The target was a SnoaL-like domain-containing protein.

Target sequence: MDIRSTLKELCEAFNAHDLDRIMTFFADDCVLEMPRGSKPWGSRFEGKRDVRAALATRFEGLPDVHYGNAEHFVDSTADTGISKWTLTGTTREGTRLEVRGCDFYTFRDGNVIRKDSYWKIVE

Starting nanobody, numbered sequentially along the chain: QVQLVETGGGLVQPGGSLRLSCTASGFTFNYYFMNWVRQAPGKGLEWLSGIDGEFGAIYYADSVKGRFTISRDNAKNTLYLQMNSLQPDDTAVYFCARADKALPSSPPDYWGQGTQVTVSS

The predicted pose of the binder on its target:
């Protein structure tokens, strides 16, 4: 499966909140960097187990999260891709979110080894 | 400096309720997973509940599910634990604890001094 097709299917799996399917795209030694945290890289999670748990926390915190209007950009020679989207969701306190963001993906042998997430700051 | 200060402990009769508060300072409260942990007399630490900072994912130990409610007010840098249907077995020192990562399994890096809860007739 080429990188563009993988990005499309991964976005579909995220919108289905299908953790089992999502994790089939990830390498055992994968890294997730979320857009916010105490460090310049946000919050970093290493390995399938921690990455799965972090994504589960995202779906628990935003039960209706949806990544709409996705666009995908691919550099196959560098094994990289970018998914750019508009995130919508509702927090447990009832606050509506709408924020544009993107994910930078690095691949190895067809599997994701890094997902580096960025969000616009809405003030 | 990172500080966590628990309040709201005290003596309560069986079946009663208490609300614990934990005021945080010295860090960006919103970015951290916050926990309640207790230690009964002569026993080890028991994790009770945790709550994610940004989107409010909530976790409970089976022993308190349905009786305790964790919440946070990020604008006031305050973590809460509403405890209902208290029984003598709930007698303990209750600690507020911060975790670096937004995972329930992440070990806390800073702890408050604790607040005593005593459930006695």
């Amino acid at each position: 499966m080429d990188i563009r097709s993988t990005l499309k299917e991964l976005c579909e799996a995220f919108n289905a909140h299908d953790l089992d399917r999502i994790m089939t795209f990830f390498a055992d030694d994968c890294v997730l960097e979320m857009p916010r945290g105490s460090k310049p890289w946000g919050s970093r999670f290493e390995g399938k187990r921690d990455v799965r748990a972090a994504l589960a926390t995202r779906f628990e915190g935003l039960p209706d999260v949806h990544y709409g209007n996705a666009e995908h950009f691919v550099d196959s020679t560098a094994d990289t891709g970018i998914s750019k989207w508009t995130l919508t969701g509702t927090t447990r306190e009832g606050t509506r979110l709408e924020v544009r963001g993107c994910d930078f993906y690095t691949f190895r042998d067809g599997n994701v080894i890094r997902k580096d997430s960025y969000w616009k700051i809405v003030e | 400096q990172v500080q966590l200060v628990e309040t709201g402990g005290g003596l309560v009769q069986p079946g009663g309720s208490l609300r614990l508060s934990c005021t945080a300072s010295g860090f960006t409260f919103n970015y951290y997973f916050m926990n309640w942990v207790r230690q009964a007399p002569g026993k080890g630490l028991e994790w009770l509940s945790g709550i994610d900072g940004e989107f409010g994912a909530i976790y409970y130990a089976d022993s308190v599910k349905g009786r305790f409610t964790i919440s946070r007010d990020n604008a006031k840098n305050t973590l809460y634990l509403q405890m209902n249907s208290l029984q003598p077995d709930d007698t303990a020192v209750y600690f507020c604890a911060r975790a670096d990562k937004a995972l329930p399994s992440s070990p806390p890096d800073y702890w408050g001094q604790g607040t005593q809860v005593t459930v006695s007739s």

Every structure and every verdict on binding here came from computation, not measurement.

The first variant changed the nanobody's leucine 103 to threonine in CDR3, where the leucine lay against the target's Phe45, Asp50, Ala53 and Ala54. Predicted binding was weaker than for the starting sequence. No reliable pose emerged, but a shorter, polar side chain probably covered this largely nonpolar patch less well.

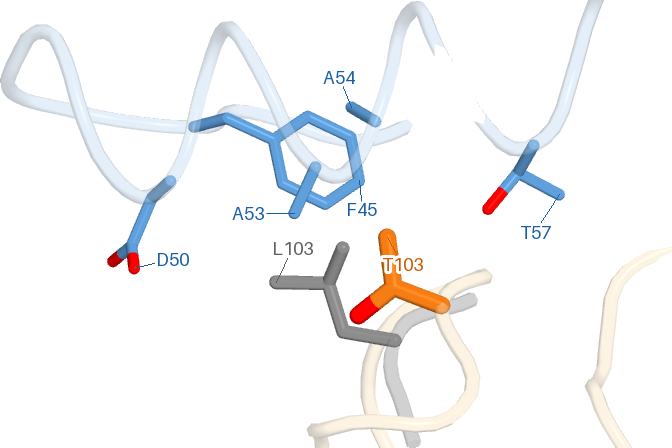
Leucine 103 (gray) to threonine (orange), with target Phe45, Asp50, Ala53 and Ala54 (blue). Dashes in these pictures mark polar contacts in a single prediction; the discussion ignores those that don't recur across predictions.

In CDR1, mutating tyrosine 31 to proline replaced a residue that rested on the target's Gly37. This variant was expected to be a much weaker binder. Its placement was uncertain; proline may have removed useful surface or distorted the loop.

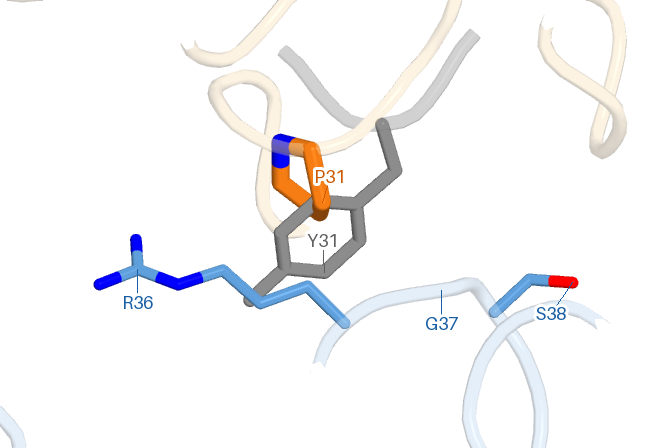
Tyrosine 31 to proline, near target Arg36, Gly37 and Ser38.

Another variant paired tyrosine 31 to threonine with aspartate 100 to serine in CDR3. The tyrosine had touched target Gly37, while the aspartate only grazed Ser38. Predicted binding was essentially unchanged, and the parent sequence was retained. Thr31 still met Gly37, Ser100 had no steady partner, and the binder's Lys101 lost contact with target Phe45. An aromatic ring at 31 thus seemed dispensable, at least in this pairing.

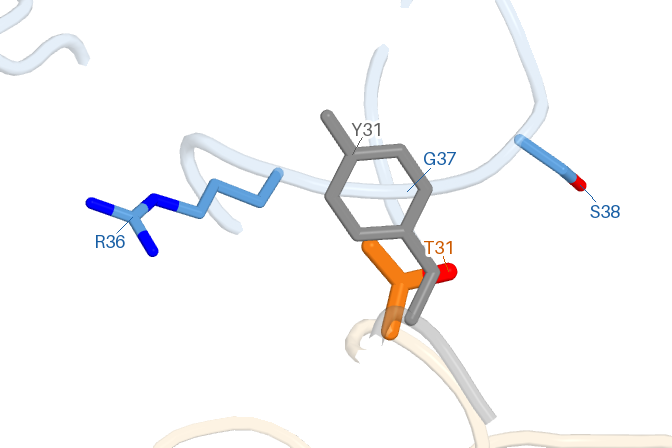
Tyrosine 31 to threonine, near target Arg36, Gly37 and Ser38.

Changing tyrosine 59 to histidine altered a CDR2 residue that hydrogen-bonded to target Thr57. The result was weaker predicted binding. There was no dependable pose, though the shorter histidine might not have reached the same partner.

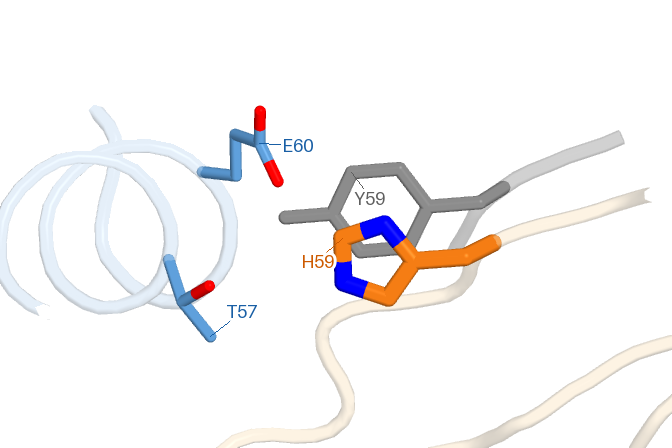
Tyrosine 59 to histidine, with target Thr57 and Glu60.

Two CDR2 mutations then came together, alanine 57 to tyrosine and tyrosine 59 to aspartate. The alanine had sat against target Glu60, and the tyrosine had bonded to target Thr57. Binding was predicted to be far weaker, and the complex could not be modelled with confidence. Crowding at 57 or a new negative charge near Glu60 could each have contributed.

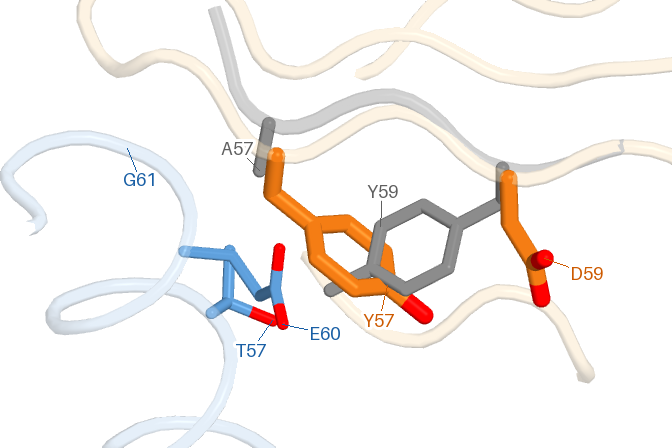
Alanine 57 to tyrosine and tyrosine 59 to aspartate, overlaid on the parent pose with target Thr57, Glu60 and Gly61.

The mutation of phenylalanine 55 to glutamine replaced a CDR2 ring nestled among the target's Gly61, Leu62, Thr91, Leu97 and Trp119. A much weaker binder was expected. No trustworthy pose was obtained, but a polar amide would plausibly be a poor substitute in such a hydrophobic pocket.

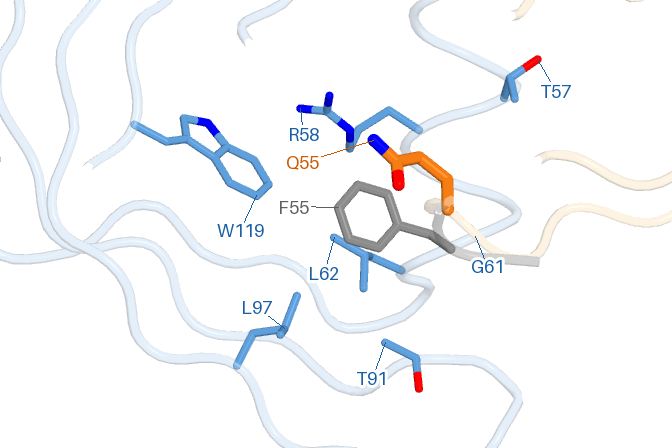
Phenylalanine 55 to glutamine, overlaid on the parent pose with target Gly61, Leu62, Thr91, Leu97 and Trp119.

Back in CDR3, leucine 103 to serine changed the residue covering target Phe45, Asp50, Ala53 and Ala54. Predicted binding weakened, and the new contacts could not be assigned. Serine and threonine together suggested that this patch preferred a larger, nonpolar side chain to a small hydroxyl-bearing one.

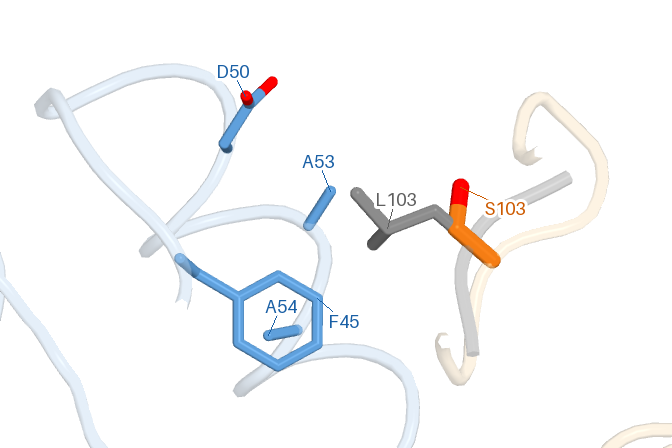
Leucine 103 to serine, with target Phe45, Asp50, Ala53 and Ala54.

Next door, alanine 102 to proline replaced a residue that only brushed target Phe45 and Thr57. This variant was expected to be a stronger binder and became the parent sequence. Pro102 settled against Phe45, while the binder's Tyr32 eased away from target Ser38. The proline ring probably added nonpolar contact and may also have stiffened CDR3 in a suitable shape.

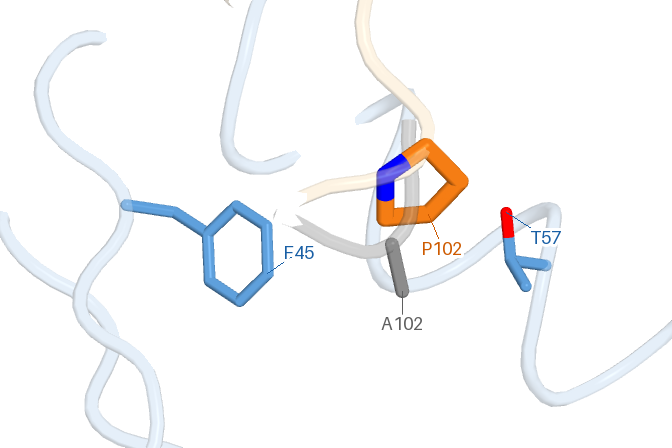
Alanine 102 to proline, with target Phe45 and Thr57.

On that background, tyrosine 32 to serine altered a CDR1 residue now in marginal contact with target Ser38. Predicted binding was stronger, so Ser32 joined Pro102 in the parent sequence. The serine made no lasting target contact, but the binder's Lys101 gained a salt bridge to target Asp50. Removing a bulky ring may have let the neighboring loop settle differently.

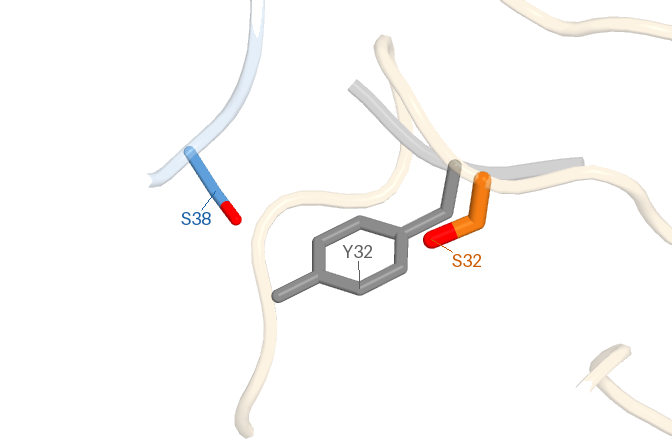
Tyrosine 32 to serine, with target Ser38.

Tyrosine 59 to histidine was then combined with proline 102 to phenylalanine, affecting the hydrogen bond to target Thr57 and the packing against Phe45. The pair gave far weaker predicted binding and no reliable pose. Histidine had already been unfavorable alone, and a large ring at 102 may have added crowding.

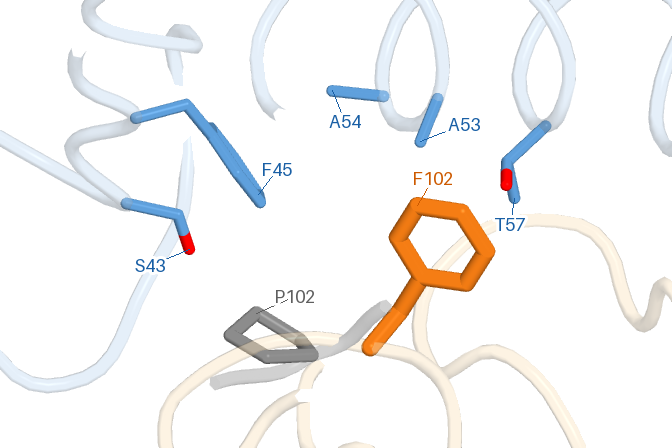
Proline 102 to phenylalanine, with target Phe45, Ala53, Ala54 and Thr57.

Another variant carried glutamate 54 to tyrosine in CDR2 and proline 104 to glutamine in CDR3. The glutamate had leaned on target Arg36 and formed a salt bridge with Arg58, whereas the proline skimmed Thr57. It was expected to be a much weaker binder. With the pose unresolved, lost charge pairing and a looser CDR3 were both possible causes.

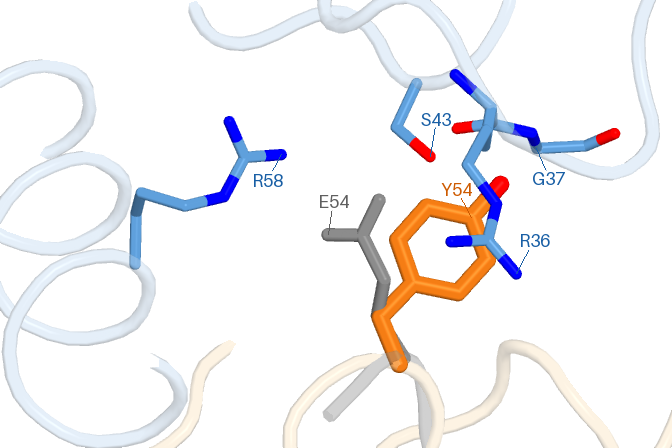
Glutamate 54 to tyrosine, overlaid on the parent pose with target Arg36, Gly37, Ser43 and Arg58.

Alanine 57 to histidine and tyrosine 59 to serine revisited the residues that met target Glu60 and Thr57, respectively. Predicted binding was far weaker than for the parent sequence. No convincing complex emerged to show whether added bulk or a lost hydrogen bond mattered more.

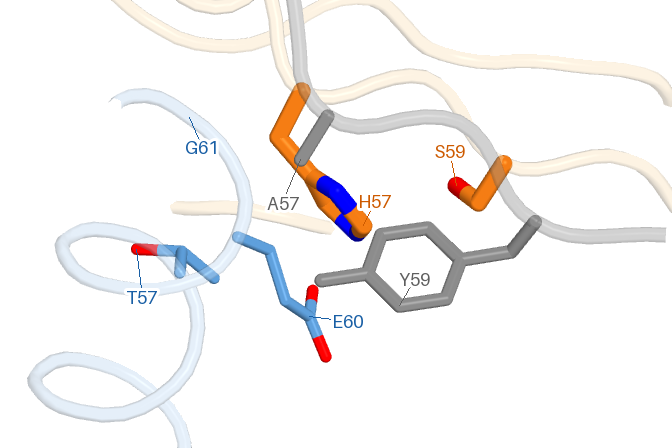
Alanine 57 to histidine and tyrosine 59 to serine, with target Thr57, Glu60 and Gly61.

Alanine 57 to tyrosine was also tried alone, replacing the methyl group beside target Glu60. This single mutation made predicted binding much weaker. Although the pose was uncertain, every variant with a ring here had fared poorly, suggesting room for only a small side chain.

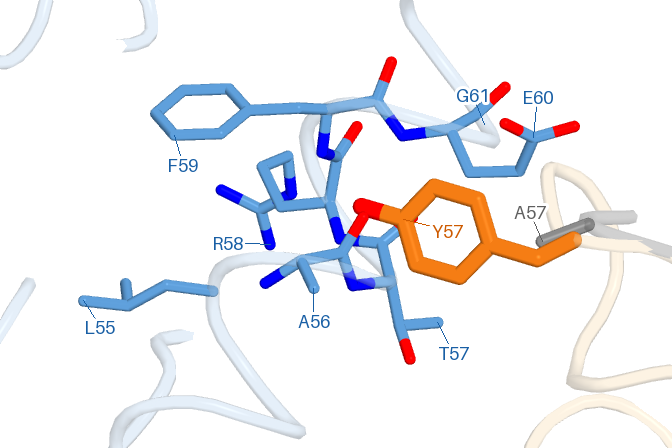
Alanine 57 to tyrosine, overlaid on the parent pose with target residues Leu55 through Gly61.

In CDR1, tyrosine 31 to serine changed a residue that by now touched both Arg36 and Gly37 of the target. The variant was expected to be a far weaker binder. Ser31 found no steady partner, and the binder's Tyr59 lost its hydrogen bond to target Thr57. Serine may have been too small to hold the contact that threonine kept, although threonine was tested in a different background.

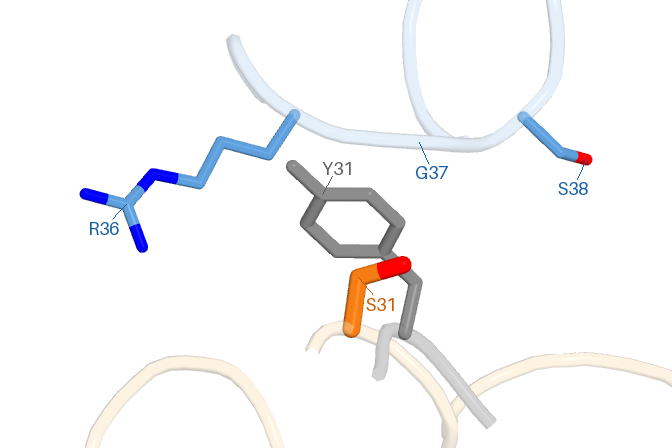
Tyrosine 31 to serine, near target Arg36, Gly37 and Ser38.

In CDR2, aspartate 52 to tyrosine was paired with isoleucine 58 to proline. The aspartate had rested against target Thr57, and the isoleucine had lightly touched Glu60. Predicted binding was stronger, and both mutations were kept. Tyr52 only grazed Thr57, while Pro58 met target Arg92. The binder's Phe33, Phe55 and Ala57 picked up contacts with target Phe45, Thr91 and Thr57, respectively. In exchange, its Glu54 lost the salt bridge to Arg58, Tyr59 the hydrogen bond to Thr57, and Leu103 the contact with Phe45. The gain may have come from this broad repacking, and neither mutation could be credited alone.

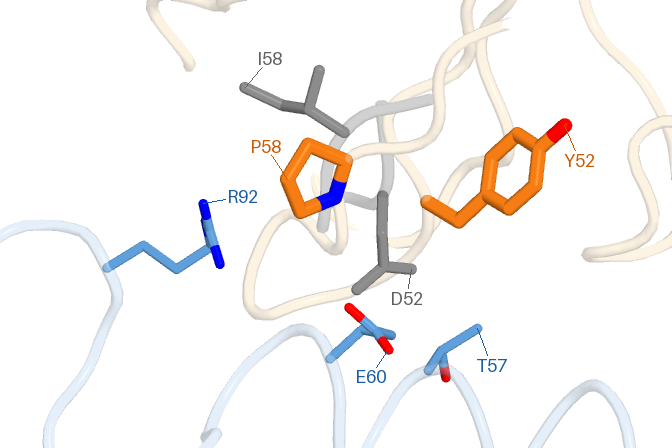
Aspartate 52 to tyrosine and isoleucine 58 to proline, with target Thr57, Glu60 and Arg92.

That variant, carrying Ser32, Tyr52, Pro58 and Pro102, was the best overall. It had a confidently modelled interface and was expected to be a much stronger binder than the starting nanobody.

Final sequence: QVQLVETGGGLVQPGGSLRLSCTASGFTFNYSFMNWVRQAPGKGLEWLSGIYGEFGAPYYADSVKGRFTISRDNAKNTLYLQMNSLQPDDTAVYFCARADKPLPSSPPDYWGQGTQVTVSS

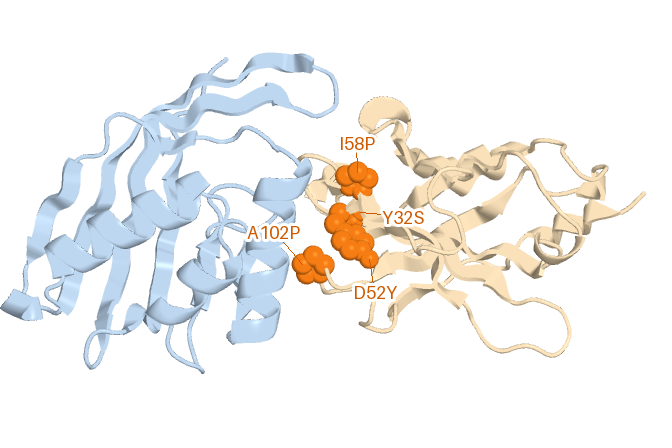
The final complex, with the target pale blue, the binder pale orange and side chains that differ from the start as orange spheres.

Against this target, the predictions favored a binder with nonpolar anchors: phenylalanine at 55 in the pocket lined by Leu62, Leu97 and Trp119, proline at 102 against Phe45, and leucine at 103 beside Ala53. Around these, the best design placed Tyr31 over target Arg36 and Gly37, a small Ala57 against Thr57 and Glu60, and Tyr59 against Glu60. Its Glu54 and Lys101 formed salt bridges with target Arg36 and Asp50, although the lysine also lay near the like-charged Arg49. The predictions further favored serine at 32 and the pairing of Tyr52 with Pro58. They disfavored glutamine at 55, small polar residues at 103, bulky rings at 57, proline or serine at 31, and histidine at 59.